# Fitting a nanobody to the helix and strand surface of YaaA

How can one binder satisfy greasy side chains, charged groups and the backbone of a β-strand at once? That is the problem posed by this site on YaaA, an S4 domain-containing protein from a Caldilineaceae bacterium. All structures and binding outcomes here are computed, and none has been checked by experiment.

Target: MEEYIKLDQFLKLARVVQTGGEAKFLIQSGEVTVNGVEETRRGRKLYHGDLVMIEGEEMLVMMHDVDEEDFDEQDTAEEDEVEQ

Starting nanobody: QVQLQESGGGTVQPGGSLKLSCSAAPEDFRSLLSAGWFRQAPGQEREFVAGIGLYGGSTYYADSVKGRFTISRDNAMNAVYLQMNSVKAEDTAVYYCAAALVQYTSRRPERYAYWGQGTQVTVSS

Predicted complex (target, then binder):
Amino acid sequence: MEEYIKLDQFLKLARVVQTGGEAKFLIQSGEVTVNGVEETRRGRKLYHGDLVMIEGEEMLVMMHDVDEEDFDEQDTAEEDEVEQ
Amino acid sequence: QVQLQESGGGTVQPGGSLKLSCSAAPEDFRSLLSAGWFRQAPGQEREFVAGIGLYGGSTYYADSVKGRFTISRDNAMNAVYLQMNSVKAEDTAVYYCAAALVQYTSRRPERYAYWGQGTQVTVSS
Repeated sequence: MEEYIKLDQFLKLARVVQTGGEAKFLIQSGEVTVNGVEETRRGRKLYHGDLVMIEGEEMLVMMHDVDEEDFDEQDTAEEDEVEQ
Repeated sequence: QVQLQESGGGTVQPGGSLKLSCSAAPEDFRSLLSAGWFRQAPGQEREFVAGIGLYGGSTYYADSVKGRFTISRDNAMNAVYLQMNSVKAEDTAVYYCAAALVQYTSRRPERYAYWGQGTQVTVSS
């Protein structure tokens, strides 16, 4: 199971907005894309490697802190067993 | 509450070189995904100098420093550097290290969550 962050949470983390209400408004206006496709759902799940574009800036989603050690046992099982 | 610490500032003659460093505690550093350098001369607004994505990201520069300054990262030292070559009088400023929790190529100071205290660079003949 991959870790994710919701789009509205991500925009707050990236300091594009300061509140969830601002995030909701901005996302619903159609000015945000995920992987090149317009996204209007504030709850859109973003995974490691997803690319968010807003205000002319490209923002790469990285699940840096949760992946390398705590979930390697699942990578061993998942890569052999689930192919993803 | 990441605390960034700059070092390496000082006086340098025109055409000379200087290397700035920016570091944080290892625990704090690994949460950072982007870093950059900004500068502010007296009476001016803080301006972008250079930026870097800390995990496989690109480097990017203000036009005024392209070809003269190089931003880099040292994975082992939990540090980011700004190598300043061929310096000009116009490079005189307080230089600030900044860092962010998202990997991006932003030149906007408001995107950066953490800031150092600043280090003075003075280019004088």

Numbering is sequential along each chain, not by an antibody scheme. The target offers helical Phe10, Leu13 and Ala14, a strand from Glu57 to Val61, and loops carrying Arg15, Val16, Glu55, Met62 and His64. Replacements are always in the nanobody, whose binding loops are CDR1, CDR2 and CDR3. Each mutant is made from, and compared with, the best design so far.

## CDR3 and the neighbouring loops

Problem. In CDR3, do valine in place of Leu101, tryptophan in place of both Arg108 and Arg111, and tyrosine in place of Ala113 help or hurt?

Solution. They hurt predicted binding badly. Leu101 and Ala113 originally rest against the target's Leu13 and Arg15, and both arginines form salt bridges with its Glu55 and Glu57. The mutant has no reliable pose. Losing positive charge beside these acids is a plausible cause, though no replacement is isolated.

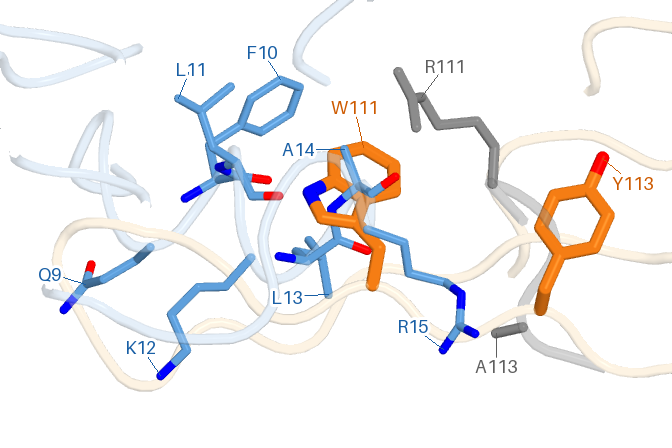
Tryptophan in place of Arg111 and tyrosine in place of Ala113, overlaid on the earlier pose near the target's Leu13, Ala14 and Arg15, with old side chains gray, new ones orange and target residues blue. Throughout, dashed lines are the polar contacts of just the one model drawn; the text follows the consensus of the predictions, so the two can differ.

Problem. Would glutamine in place of Tyr55, in CDR2, change binding?

Solution. Yes, predicted binding is far weaker. Tyrosine lies against the target's Met62, whereas the mutant finds no dependable placement. An aromatic face probably suits methionine better than a polar amide does.

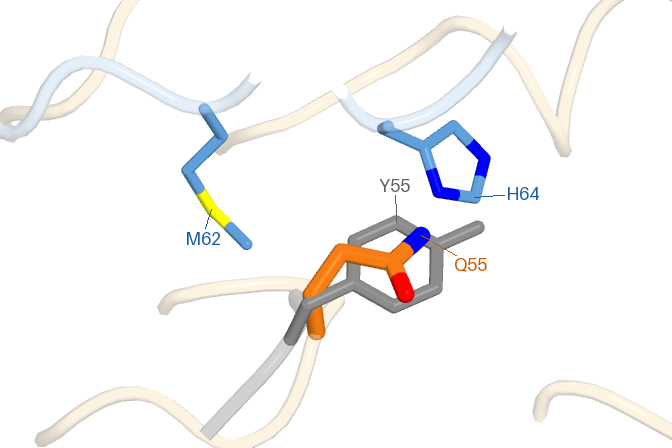
Glutamine in place of Tyr55, overlaid on the earlier pose beside the target's Met62 and His64.

Problem. What is the verdict on aspartate in place of Ser31 in CDR1, with leucine in place of Val102, phenylalanine in place of Gln103 and lysine in place of Arg111 in CDR3?

Solution. Unfavourable, with much weaker predicted binding. Ser31 only grazes the target, but Val102 nestles against its Phe10, Leu13, Ala14 and Met59, Gln103 pairs with its Leu60 backbone, and Arg111 bridges its glutamates. The mutant's pose is uncertain. Crowding is possible, as is lysine's poorer hydrogen-bonding reach.

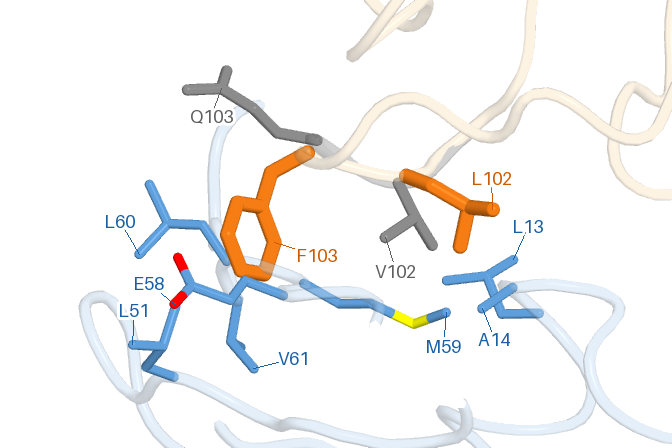
Phenylalanine in place of Gln103 and leucine in place of Val102, overlaid on the earlier pose near the target's Leu13, Ala14, Met59 and Leu60.

Problem. Would glutamine in place of Tyr104, in CDR3, bind better or worse?

Solution. Better, by prediction, and this becomes the best design so far. Tyrosine packs against the target's Met59, while glutamine only brushes Ala14, Glu58 and Met59. The nanobody's Val102 also loses touch with Met59. These thinner contacts do not explain the gain.

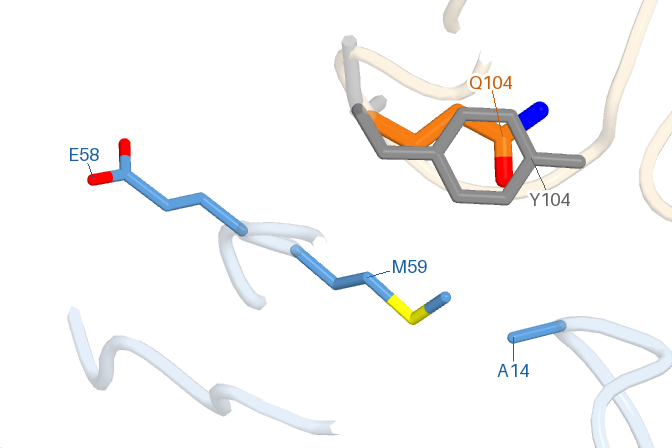
Glutamine in place of Tyr104 near the target's Ala14, Glu58 and Met59.

Problem. Is glycine in place of Gln103 a good or bad idea?

Solution. A bad idea here, as predicted binding drops sharply. Glutamine lies against the target's Leu60 and Met62 and makes a backbone hydrogen bond with Leu60. Glycine hardly reaches either. In this version of the loop, the side chain may help hold the backbone against the strand.

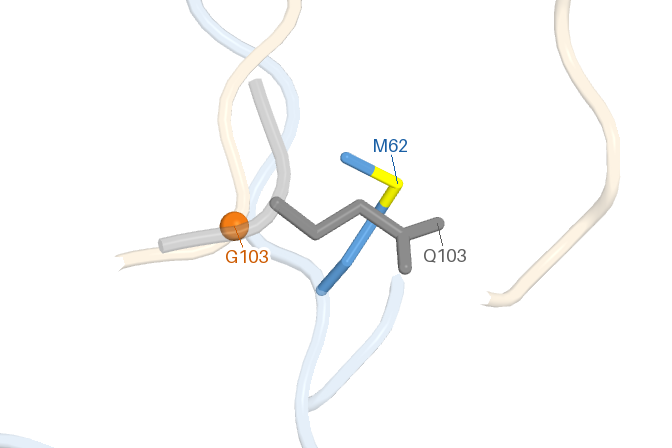
Glycine in place of Gln103 near the target's Met62, with the old binder overlaid on the new pose.

## The charged patch and the periphery

Problem. Would asparagine in place of Arg108 be preferred?

Solution. No, the best design so far is predicted to bind better. Arginine forms salt bridges with the target's Glu55 and Glu57 and a hydrogen bond to the Glu55 backbone. Asparagine merely skims Glu57, presumably lacking both the reach and the charge.

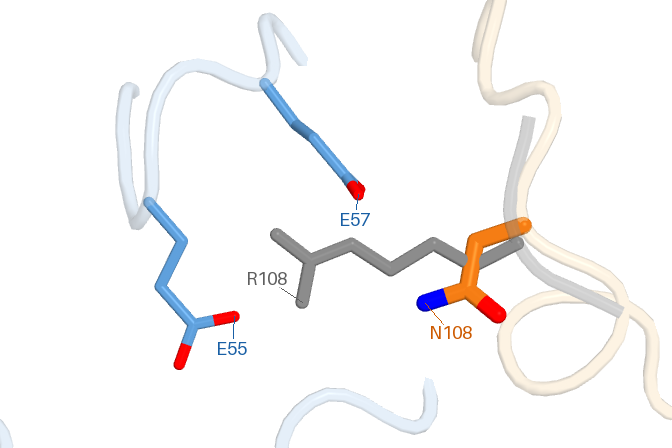
Asparagine in place of Arg108 near the target's Glu55 and Glu57.

Problem. Does valine in place of Tyr112, in CDR3, help or hurt?

Solution. It hurts greatly in the prediction. Tyrosine has only a glancing contact with the target's Arg15, yet the mutant has no trustworthy pose. That contact cannot explain so much, so the ring may instead support CDR3's shape.

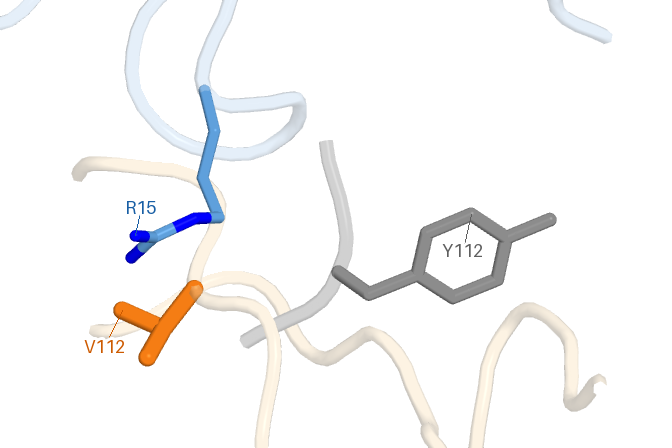
Valine in place of Tyr112, overlaid on the earlier pose near the target's Arg15.

Problem. Would tyrosine in place of Arg30 in CDR1, with leucine in place of Gln104, valine in place of Ser106 and phenylalanine in place of Arg107 in CDR3, change binding?

Solution. Yes, it is expected to be far weaker. Valine touches the target's Glu57 but cannot keep serine's hydrogen bond to it. Positions 104 and 107 lose their faint contacts, and position 30 still only grazes the region around the target's His64. New contacts from the nanobody's Thr105 and Arg111 do not compensate. Greasy side chains may be ill suited beside the glutamate.

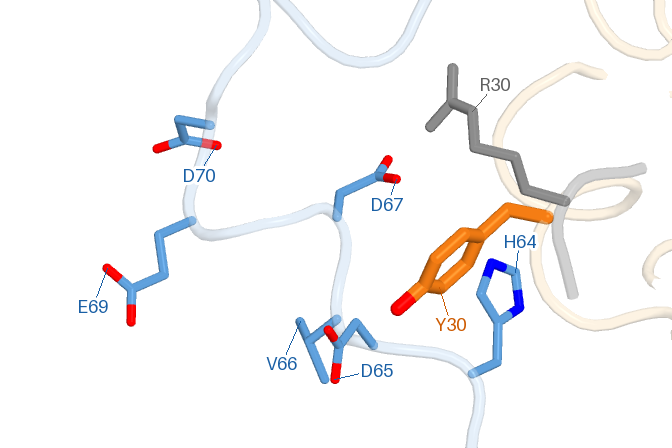
Tyrosine in place of Arg30 near the target's His64, Asp65, Val66 and Asp67.

Problem. What is the verdict on threonine in place of Ser58, in CDR2?

Solution. Neutral. Predicted binding is essentially unchanged, and serine stays. Neither residue makes lasting contact with the target, so the extra methyl group apparently has nothing to meet.

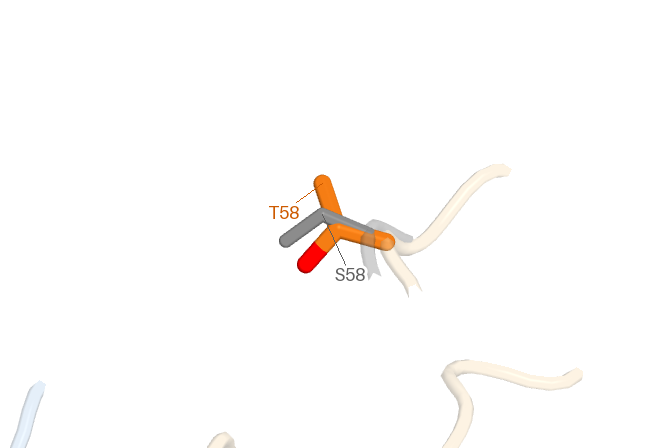
Threonine in place of Ser58, with no target residue close enough to draw.

Problem. Would tyrosine in place of Arg30, alone, bind better or worse?

Solution. Neither; the prediction is about the same, and arginine stays. Arginine brushes the target's His64 and Val66, while tyrosine packs and hydrogen-bonds with His64 and Asp65. More contacts need not mean a better interface. This also points to CDR3 as the likelier trouble in the earlier mutant containing Tyr30.

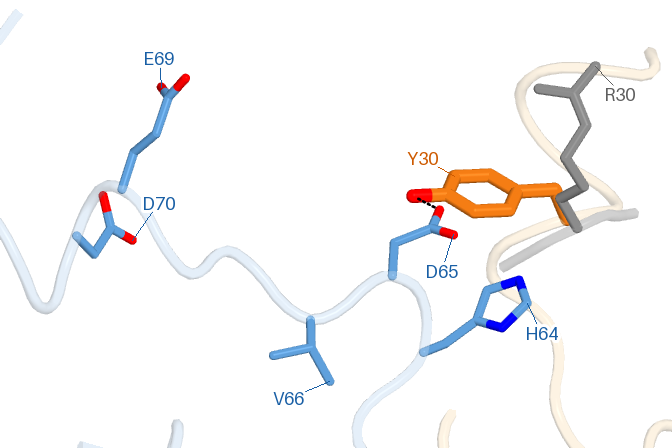
Tyrosine in place of Arg30 near the target's His64, Asp65 and Val66.

## Along the target's strand

Problem. Are asparagine in place of Ser31, isoleucine in place of Tyr55, glycine in place of Ser106 and asparagine in place of Tyr112 a good or bad idea?

Solution. A bad idea; computed binding falls steeply. Ser31 is peripheral, but Tyr55 covers the target's Met62 and His64, and Ser106 hydrogen-bonds to its Glu57. The mutant cannot be placed with confidence. Removing the tyrosines is the leading suspect, since each has already proved sensitive alone.

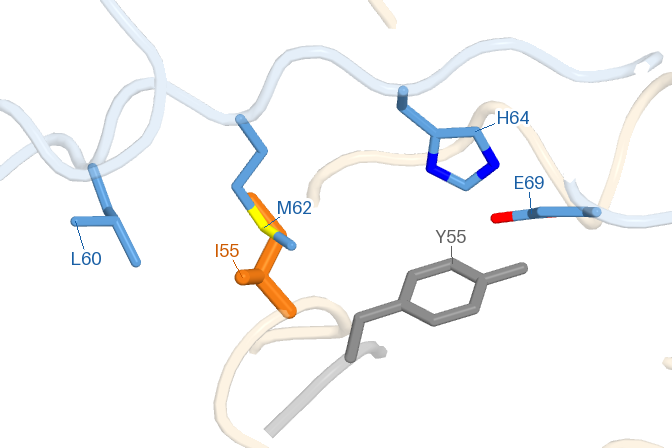
Isoleucine in place of Tyr55, overlaid on the earlier pose near the target's Leu60, Met62 and His64.

Problem. Would tyrosine in place of Ser106 be preferred?

Solution. No, the best design so far is predicted to bind far better. Tyrosine trades serine's hydrogen bond to the target's Glu57 for packing. The pose shifts, and the nanobody's Arg108 loses its bond to the target's Glu55 backbone. The ring seems too bulky here.

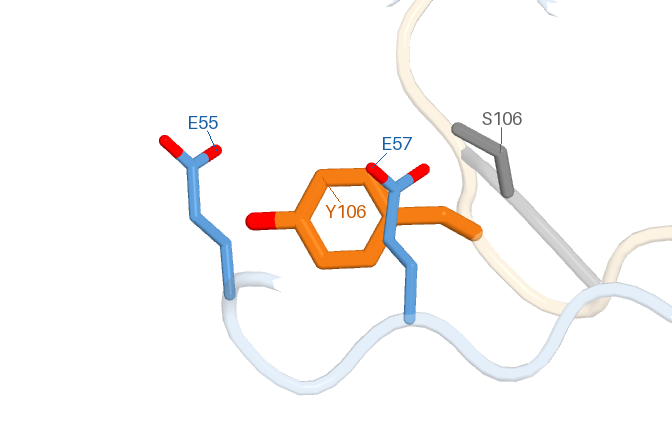
Tyrosine in place of Ser106 near the target's Glu55 and Glu57, with the old binder overlaid on the new pose.

Problem. Do threonine in place of Ser58, glycine in place of Gln103, phenylalanine in place of Gln104 and glycine in place of Ser106 help or hurt?

Solution. They help predicted binding greatly, and all are carried into the new best design so far. The pose shifts. Phe104 packs against the target's Phe10, Ala14 and Met59, a hydrophobic patch suited to its ring. Gly103 pairs with the backbone of the target's Met62, the nanobody's Thr105 takes over pairing with Leu60, and Thr58 now reaches Met62.

There are costs. Position 106 gives up its hydrogen bond, Leu101 leaves the target's Leu13, Arg108 loses its salt bridge to the target's Glu55, and Arg111 its bond to the target's Arg15. Since Gly103 alone is harmful and Thr58 alone neutral, the gain appears to depend on context. The glycines may let the loop realign along the strand, but no single replacement can be credited.

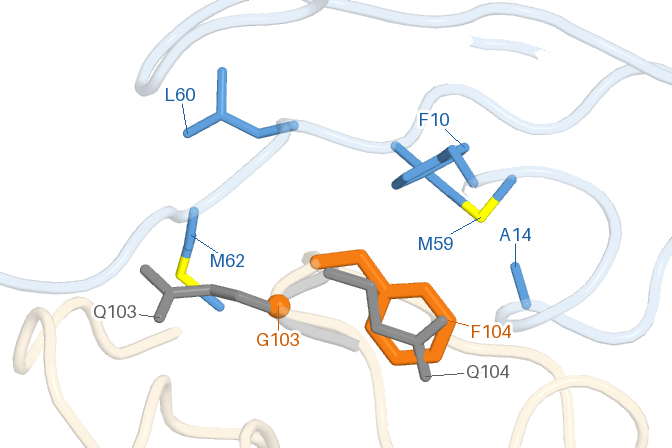
Glycine in place of Gln103 and phenylalanine in place of Gln104 near the target's Phe10, Ala14, Met59, Leu60 and Met62, with the old binder overlaid on the new pose.

Problem. Would valine in place of Gly53 and serine in place of Thr58 in CDR2, with serine in place of Gly106 and threonine in place of Arg107, change binding?

Solution. Yes, modelled binding is much weaker. Val53 gains packing against the target's Met62 as position 58 loses most of it. Ser106 bonds to the target's Glu57 and touches Met59, and position 107 keeps its backbone bond to Glu57. The contacts do not explain the loss; replacing glycines might strain the loops.

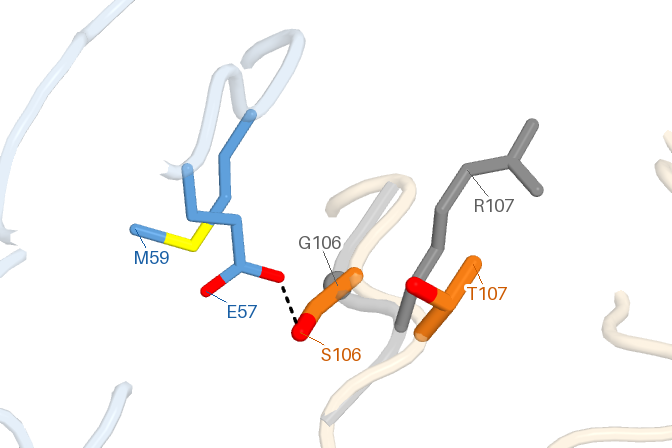
Serine in place of Gly106 and threonine in place of Arg107 near the target's Glu57 and Met59.

## Between the helix and the glutamates

Problem. What is the verdict on glycine in place of Leu33 in CDR1, arginine in place of Ile52 in CDR2, serine in place of Arg111 and glycine in place of Tyr112?

Solution. Strongly unfavourable for predicted binding. Arg111 lies across the target's Ala14, Val16 and Met59 while bridging Glu55 and Glu57, a double role that serine is too short to fill. The other replaced residues make little or no contact but may support the loops. No convincing pose remains, and blame cannot be divided.

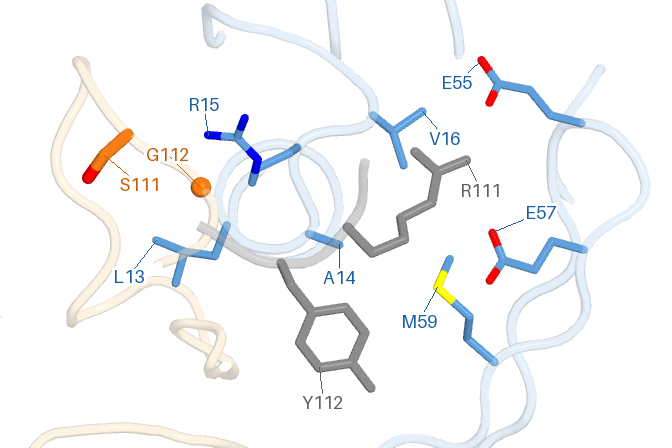
Serine in place of Arg111 and glycine in place of Tyr112, overlaid on the earlier pose near the target's Arg15, Val16, Glu55 and Glu57.

Problem. Would tryptophan in place of Gly56 in CDR2, with aspartate in place of Gly103 and alanine in place of both Phe104 and Arg111, bind better or worse?

Solution. Far worse, by prediction, with no clear pose. Gly56 has no lasting contact, but Gly103 pairs with the target's Met62, and Phe104 and Arg111 both cover its Ala14 and Met59. Alanines would probably leave that patch bare and the glutamates short of a partner.

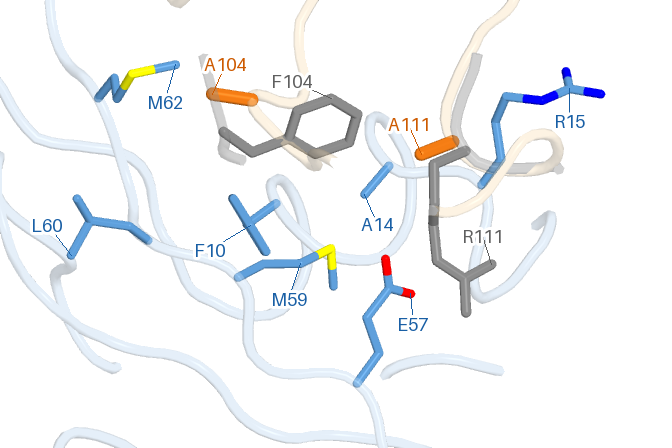
Alanine in place of both Arg111 and Phe104, overlaid on the earlier pose near the target's Phe10, Ala14, Glu57 and Met59.

Problem. Are alanine in place of both Thr105 and Arg108, arginine in place of Tyr112 and leucine in place of Ala113 a good or bad idea?

Solution. A bad idea; predicted affinity drops heavily and the pose is unresolved. Thr105 hydrogen-bonds to the target's Leu60, Arg108 pairs with its Glu57, and the other two graze its Arg15. Alanine lacks both hydroxyl and charge, and Tyr112 is already known to be sensitive, so several causes are possible.

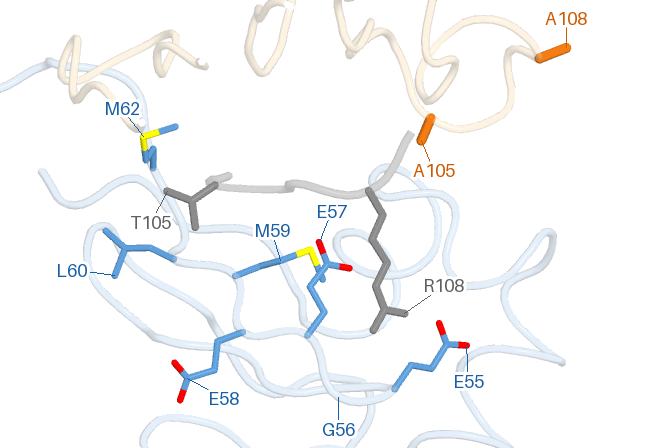
Alanine in place of both Thr105 and Arg108, overlaid on the earlier pose near the target's Glu55, Glu57, Leu60 and Met62.

Problem. Would glutamine in place of Glu110, in CDR3, be preferred?

Solution. No; neither is predicted to bind better, so glutamate stays. Both hydrogen-bond to the target's Arg15 through their own backbone, which likely explains why the charge matters little.

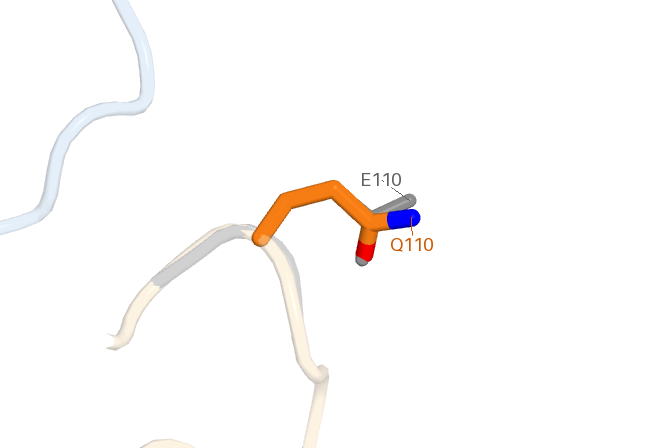
Glutamine in place of Glu110, with the old binder overlaid on the new pose and no target residue close enough to draw.

## The whole interface

The best design overall carries Thr58, Gly103, Phe104 and Gly106. It has a confidently modelled interface and is predicted to bind far better than the start.

Final nanobody: QVQLQESGGGTVQPGGSLKLSCSAAPEDFRSLLSAGWFRQAPGQEREFVAGIGLYGGTTYYADSVKGRFTISRDNAMNAVYLQMNSVKAEDTAVYYCAAALVGFTGRRPERYAYWGQGTQVTVSS

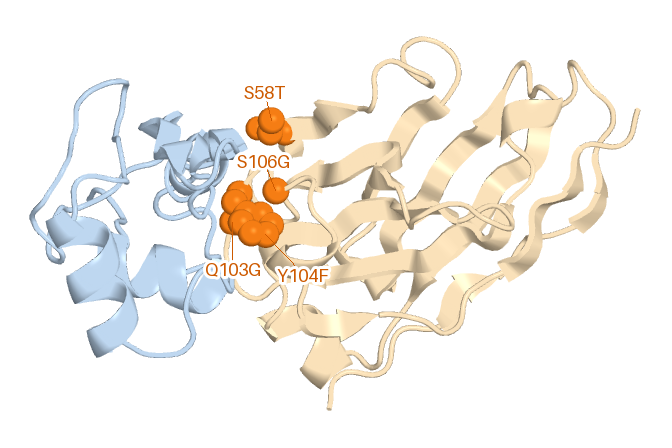
The final complex, with the target pale blue, the nanobody pale orange and side chains that differ from the start as orange spheres.

The predictions favour hydrophobic cover for the target's helix from the nanobody's Val102 and Phe104, and backbone pairing with the target's Leu60 and Met62 from Thr105 and Gly103. Gly103 and Phe104 are supported only as part of a set with Thr58 and Gly106. Long, positive side chains at 108 and 111 suit the target's Glu55 and Glu57, and aromatic rings are favoured at 55 and 112. Positions 30 and 110 tolerate the replacements tried alone.

The predictions argue against bulk at 106, shortening or neutralising those arginines, removing those tyrosines, and judging a replacement by its added contacts alone.